# An antibody Fv against ribonuclease P protein component 4

The binder covered a loop near the N-terminus of ribonuclease P protein component 4 from the Asgard group, along with the helical surface beside it. The loop carried exposed hydrophobic side chains, and the helices bore both acidic and basic ones.

Target: MPNNERSPQRTRKRKNRKHRFQVLSQEDYEAQIVSLLKKADEIISKDMDKAQQFAKQARKIQMKTRIKFPPEWKKRFCKHCRTFLYPGINCRVRLSSTNRVIAIKCNHCNKYTRIPYYRSKEAKNELQY

Starting Fv: VH: QVQLQESGPGLVKPSETLSLTCTVSGFPVSKSQWHWVRQAPGKGLEWLGVIDTKGRTEYNTPFTSRLTISVDTSKNQFSLKLSSVTAADTAVYYCARLSTAGGTHWGQGTLVTVSS VL: EIVLTQSPDFQSVTPKEKVTITCRASQSVDQVLHWYQQKPDQSPKLLIKHADELASGIPSRFSGSGSGTDFTLTINSLEAEDAATYYCQQTYSSPVTFGQGTKLEIK

Predicted complex (target, then binder):
Amino acid sequence: MPNNERSPQRTRKRKNRKHRFQVLSQEDYEAQIVSLLKKADEIISKDMDKAQQFAKQARKIQMKTRIKFPPEWKKRFCKHCRTFLYPGINCRVRLSSTNRVIAIKCNHCNKYTRIPYYRSKEAKNELQY
Amino acid sequence: QVQLQESGPGLVKPSETLSLTCTVSGFPVSKSQWHWVRQAPGKGLEWLGVIDTKGRTEYNTPFTSRLTISVDTSKNQFSLKLSSVTAADTAVYYCARLSTAGGTHWGQGTLVTVSS
Amino acid sequence: EIVLTQSPDFQSVTPKEKVTITCRASQSVDQVLHWYQQKPDQSPKLLIKHADELASGIPSRFSGSGSGTDFTLTINSLEAEDAATYYCQQTYSSPVTFGQGTKLEIK
């Protein structure tokens, strides 16, 4: 007699229906995001699943609060599948001197992101694709 | 460094309004969220409410009809008014900044006794 | 409203021993859970923020762990001055809530 249906009532209450008042300030949410991303960065070589959980929590906060990620952390996510990336662990970074690009391959979705490395040197202050 | 200090009457008669002021030193009152928390004698901590940088307030459910939190930027203070008090409102009242990035600061607390 | 339930309510512990206090949230607070110490006639003092981050000036014998609904405060080698009441607090969502407290005595 297995019936796995659950009441939908609780699901509606939990969708982003909380008041727009935020108990934490924008600065506090930014600190929490950075804390989670640092934890993900620290543990990714030992526990990939936990690292992705931390990064996912950080993205959840970002989407809830609409806070922009700091630029140094924004680039640590695959543009295609949103997996949190650590070069040498779950992505490959290669320099192509022939094409003058930095190629980043995400090992989760196998897609590439290419960045011209002339632009990479200029992008220390400004970023363009 | 940020310091918070509660002030106000220590004795309030039943049915009257409890009124407290928190004086903030070392930080502009308009630039943070400010909280009130109380603790009945021998009991745990109870959050009362918060006021944000835009003057918006959120109150704990039991207090929504009786509680008002406000800010006076000219004096760098924020205030609590709790109307229609009873003996159950006897507690130590704390003002607090509960920011984890900007810092967590508590006043020393002030005992308010509700008694005839 | 997110209810935080601490365990135990009271604990008497010999100095130098390890103390573990737990806090269980009625729903996930991610890592937005903090620990406070309160000594008699004093205001609460922040020990741990974001579940596991030691607050400034707090001795390294204090540590925290957990995420989601289950959290732990650990004191690895209890000192006499650690006699106090300990509270967990969540600021994940309004209303801000505290655990009921754990009173720790030294014996």

All structures and binding changes here were predicted by computation, and none was observed experimentally. HC and LC mark the binder's heavy and light chains, and unprefixed residues belong to the target. Numbering runs sequentially along each chain.

At the start, HC V50, D52, R56 and E58 surrounded the target's F21, while LC V96 rested on V23 and LC T91 on L24. CDR-H3 hydrogen-bonded to D28, and LC Q31 and LC D52 held K39. Each mutant was built on and compared with the baseline, the best design up to that point.

## CDR-H3 at D28

HC T100D came down to poorer predicted binding. The threonine had hydrogen-bonded to D28 through its backbone, and the mutant could not be placed reliably. Repulsion between the new carboxylate and D28 was a plausible cause.

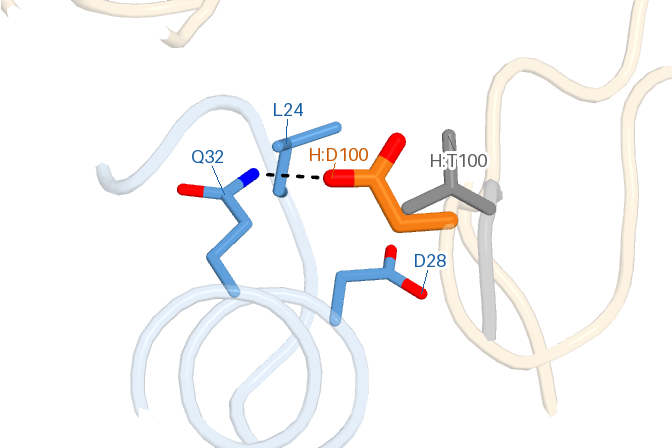
HC T100D near the target's L24, D28 and Q32, with the old side chain gray, the new one orange and target residues blue. Throughout, dashed lines are the polar contacts of just the one model drawn; only those that persist from model to model count as bonds in the text.

HC T100S seemed neutral for modelled binding. Serine preserved the backbone bond to D28, suggesting that threonine's methyl group mattered little. LC D52 also settled against K39, but the baseline stayed unchanged.

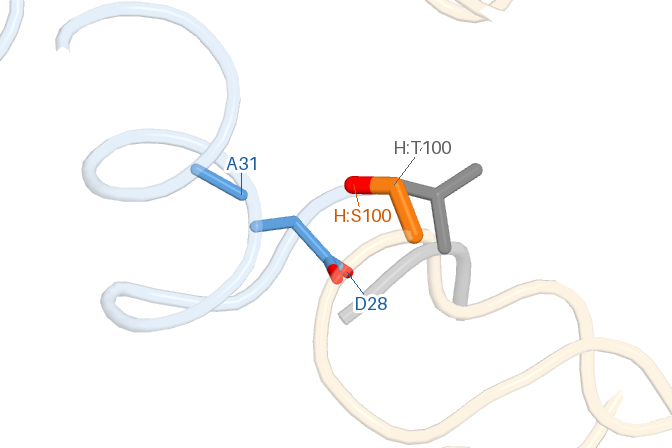
HC T100S beside the target's D28 and A31.

## The F21–L24 loop and neighbouring helices

With LC T91E, the binder was predicted to be on par with the baseline. Glutamate lay against L24 as threonine had, presumably using its methylene groups, and LC H50 picked up A31. The substitution was not kept.

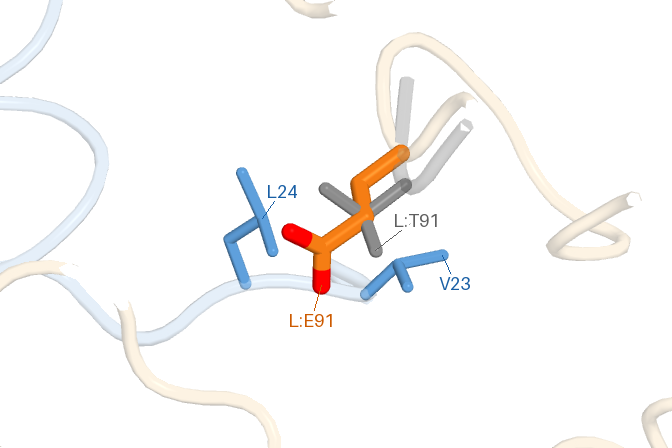
LC T91E beside the target's V23 and L24.

Once HC D52E + HC S99G + LC V32Y were made, the binder was expected to grip more loosely than the baseline. HC D52 had leaned on F21, HC S99 had hydrogen-bonded to D28, and LC V32 had grazed L24 and Q32. No dependable pose emerged. Loss of the serine hydroxyl or crowding by either larger residue could have been responsible.

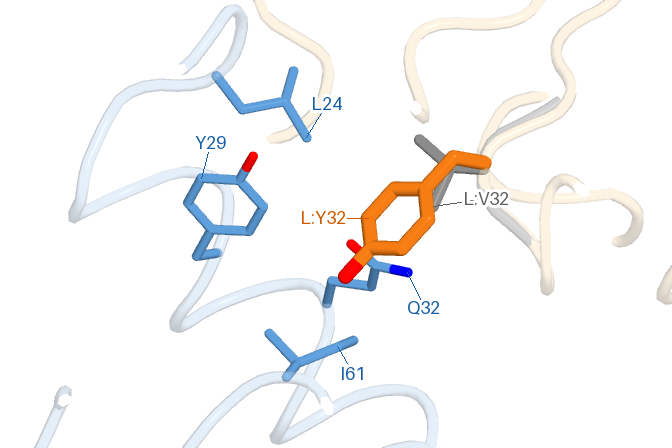
LC V32Y overlaid on the earlier pose, near the target's L24, Y29, Q32 and I61.

The computed grip of LC Q31R + LC D52G + LC S94T neither tightened nor loosened. LC 31 exchanged its hydrogen bond to K39 for one to Q57, and the glycine replaced a salt bridge to K39 with a backbone hydrogen bond. LC 94 went from brushing V23 to resting on F21. The pose shifted: LC T91 lost L24 and LC V32 gained it, HC H35 met V23, and LC D30 formed a salt bridge with K64. Gains and losses may have cancelled, and the baseline stood.

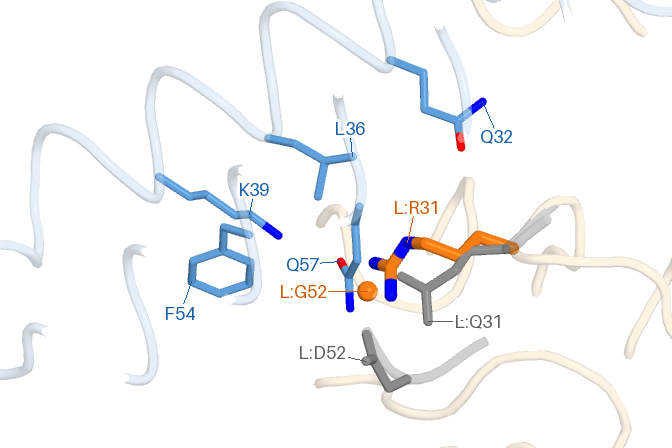
LC Q31R + LC D52G with the target's Q32, L36, K39, F54 and Q57.

For HC V50Y + HC T57F + HC E58L, the bottom line was poorer predicted binding. HC V50 and HC E58 had pressed against F21, which HC T57 only skimmed. More hydrophobic bulk might suit a phenylalanine, but the mutant had no trustworthy placement, perhaps because the added rings overfilled the space.

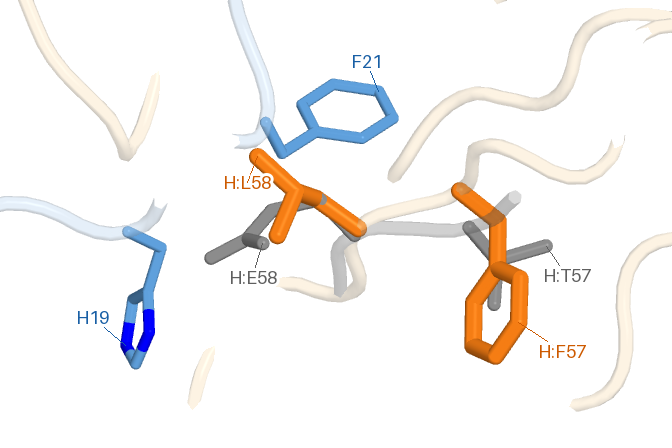
HC T57F + HC E58L overlaid on the earlier pose, near the target's H19 and F21.

HC E58F + HC T100R + LC Q31D seemed to hurt modelled binding. The original residues had engaged F21, D28 and K39 respectively, and the new contacts could not be assigned with confidence. Arginine near D28 and aspartate near K39 looked complementary in charge, so poor fit was a possible explanation, though no single substitution could be blamed.

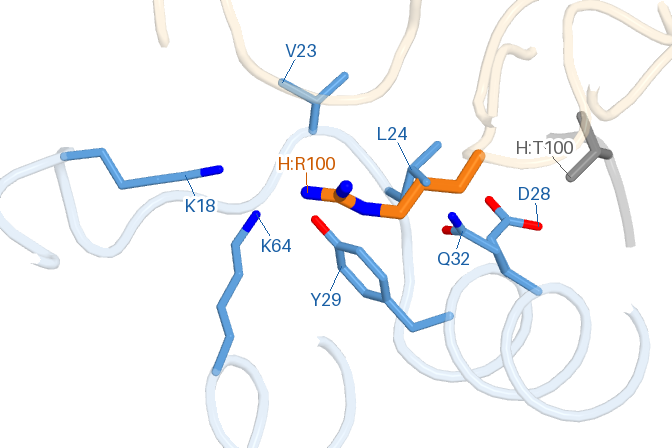
HC T100R overlaid on the earlier pose, with target residues including L24, D28, Y29 and Q32.

LC S93D made a likely better binder than the baseline, according to the prediction. Serine had scarcely reached V23, whereas aspartate formed a salt bridge with R20. LC Y92 also came to lie on K64, while HC A101 lost E27. An acid probably suited this basic edge of the site, and the substitution was carried forward.

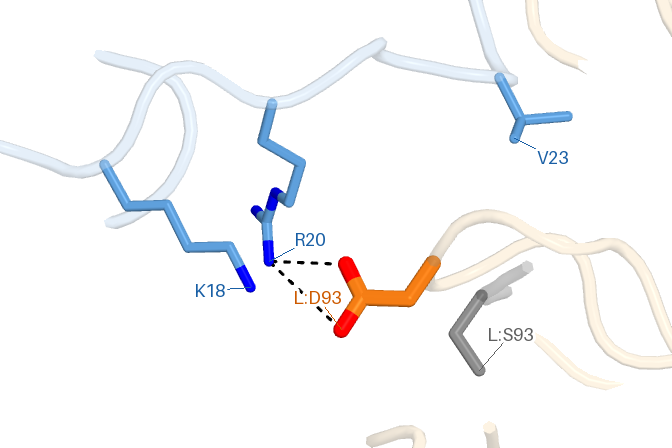
LC S93D with the target's K18, R20 and V23.

With HC Q33Y + LC E53Y + LC V96S in place, the binder was expected to hold the target more tightly, and this mutant became the baseline. HC Q33 had by then been touching F21 and hydrogen-bonding to the V23 backbone. Tyrosine instead spread across V23, L24 and S25. LC 53 remained marginal near S35, and LC 96 retained V23. Elsewhere, HC H35 met V23, LC V32 met I61, and the LC Q31 backbone bonded to Q32. A broad ring covering the hydrophobic loop was an appealing explanation, but it was not tested alone.

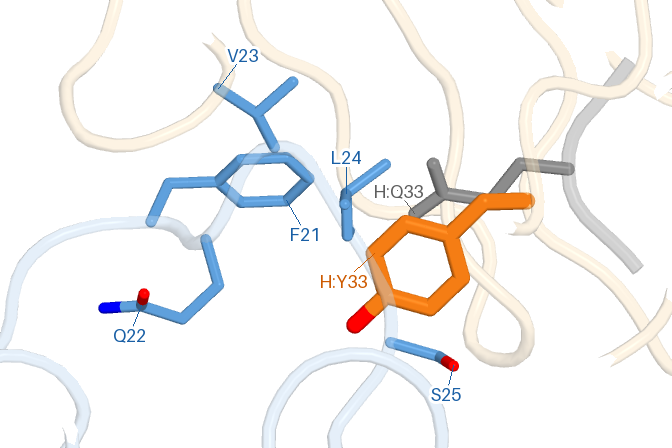
HC Q33Y beside the target's F21 through S25.

## The helical face

The modelled grip of HC G102N + LC D30L + LC Y53E tightened. HC G102 had only grazed D28, while asparagine hydrogen-bonded to E27, which HC A101 also regained. Leucine at LC 30 kept the contact with K60 and extended to the nonpolar I61. The restored glutamate at LC 53 turned a faint contact with S35 into a hydrogen bond. Any of these could have helped, and all were carried forward.

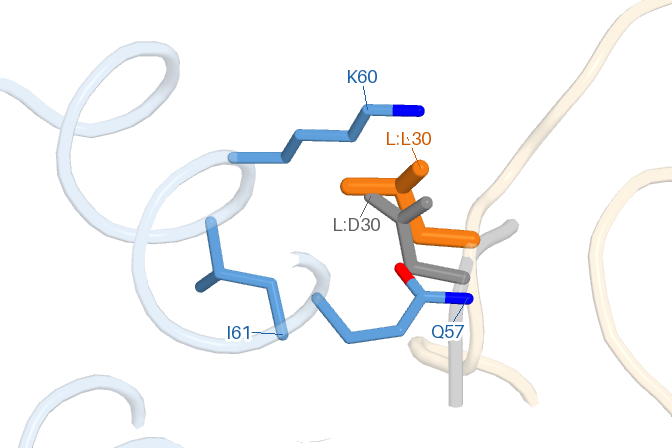
LC D30L with the target's Q57, K60 and I61.

## Around V23, L24 and D28

The verdict on HC V50L + HC L98V + LC S94D was far poorer predicted binding. The old residues had made only glancing contacts: HC V50 with V23, HC L98 with L24, and LC S94 with F21 and V23. The mutant gave no reliable pose, and such light contacts did not explain so large a drop.

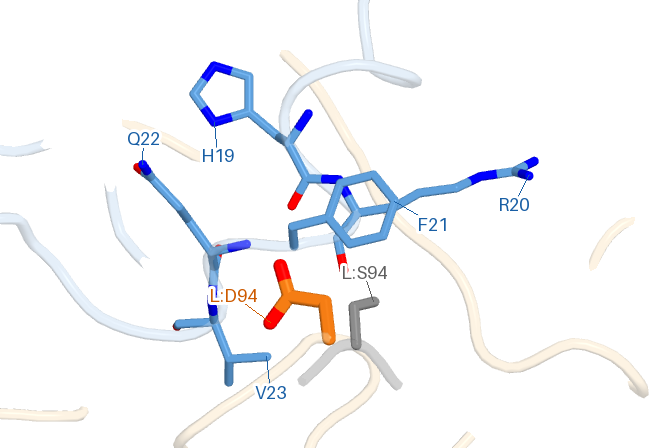
LC S94D overlaid on the earlier pose, beside the target's H19 through V23.

HC H35G + HC L98G + HC S99E appeared to hurt computed binding severely. HC H35 had rested on V23, HC L98 had skimmed L24, and HC S99 had hydrogen-bonded to D28. The mutant's placement was uncertain. The glycines may have removed support beneath the target loop, and glutamate may have repelled D28.

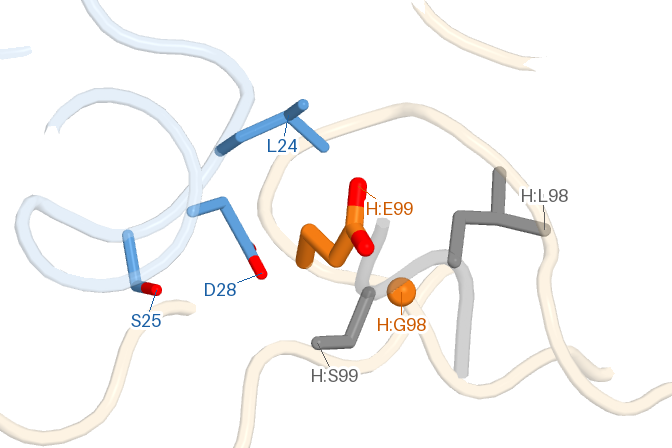
HC S99E + HC L98G overlaid on the earlier pose, near the target's L24, S25 and D28.

LC T91K left the binder likely level with the baseline in the prediction, and was not adopted. Like threonine, lysine lay against V23 and L24 and bonded to Y29 through its backbone. LC Q31 gained L36 and K39, LC V32 moved from I61 to Q32, and HC H35 lost V23. Since glutamate had also been tolerated, charge at LC 91 probably mattered little.

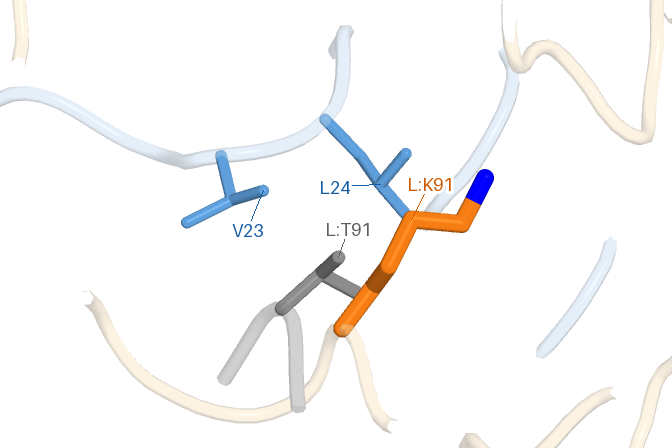
LC T91K beside the target's V23 and L24.

## CDR-H2

After HC G55K, the binder was expected to grip about as tightly as the baseline, which was retained. Neither glycine nor lysine made lasting contact with the target, so the added charge presumably faced solvent.

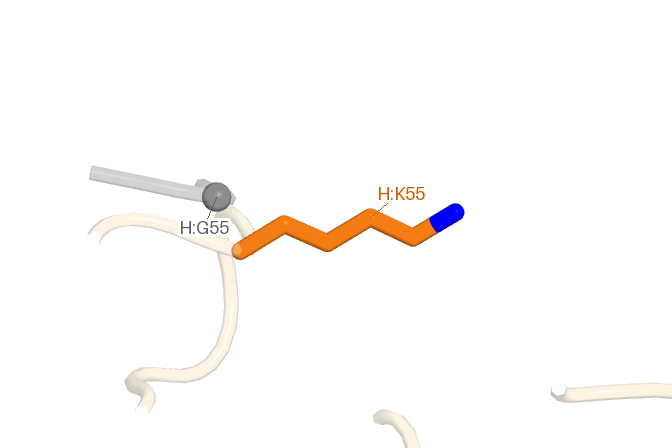
HC G55K, with no target residue near enough to be drawn.

## Between the target loop and I61

The predicted hold of HC L98F + LC V32A + LC S96V grew neither firmer nor looser. Phenylalanine brushed L24, as leucine had, and also D28. Alanine gave up I61, and valine maintained V23. HC W47 gained V23 and HC T100 settled against D28 and A31. Meanwhile, packing was lost between HC A101 and D28 and between LC T91 and V23, as was the LC Q31 bond to Q32. These changes may have offset one another, and none was kept.

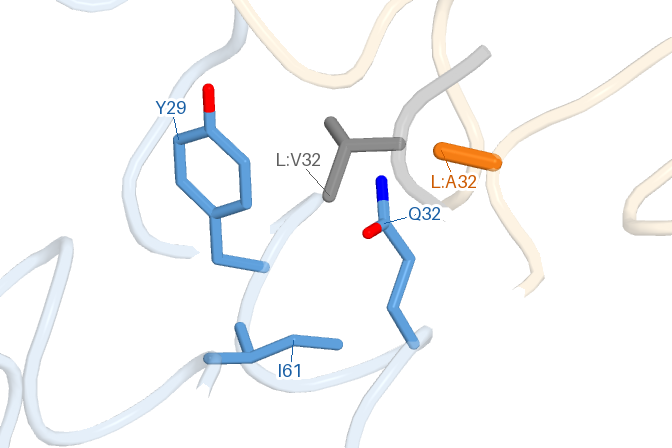
LC V32A with the target's Y29, Q32 and I61.

## The whole interface

The best design overall carried HC Q33Y + HC G102N + LC D30L + LC S93D + LC V96S. It was predicted to bind far better than the start, with moderate confidence in the modelled interface.

Final Fv: VH: QVQLQESGPGLVKPSETLSLTCTVSGFPVSKSYWHWVRQAPGKGLEWLGVIDTKGRTEYNTPFTSRLTISVDTSKNQFSLKLSSVTAADTAVYYCARLSTANGTHWGQGTLVTVSS VL: EIVLTQSPDFQSVTPKEKVTITCRASQSVLQVLHWYQQKPDQSPKLLIKHADELASGIPSRFSGSGSGTDFTLTINSLEAEDAATYYCQQTYDSPSTFGQGTKLEIK

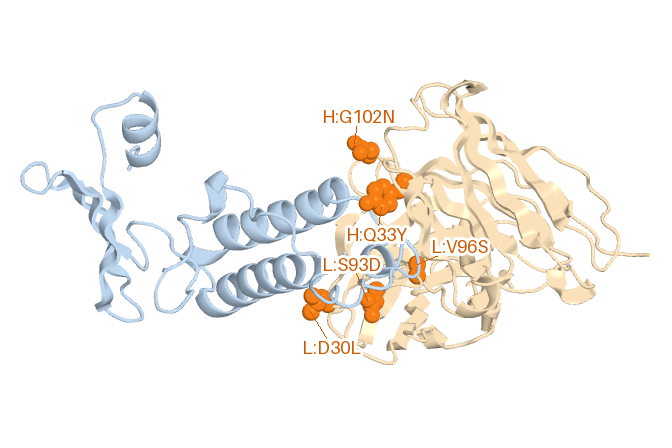
The final complex, with the target pale blue, the binder pale orange and side chains that differ from the start as orange spheres.

The predictions favored covering V23 and L24 with an aromatic residue at HC 33, supported by HC H35, LC 91 and a small residue at LC 96. At the acidic E27 and D28, they favored neutral hydrogen-bonding groups: HC S99, HC N102 and the backbone between them. Along the helices, the preferred design set nonpolar LC L30 and LC V32 against I61, LC E53 against S35, and LC D52 against K39. Aspartate at LC 93 was the only substitution predicted to help on its own, although its partner changed from R20 to K64 in the final model.

The predictions disfavored aspartate at HC 100. They also went against combinations that replaced HC S99, enlarged the CDR-H2 residues facing F21 and V23, or shrank HC L98, though the individual contributions within those combinations remained unresolved.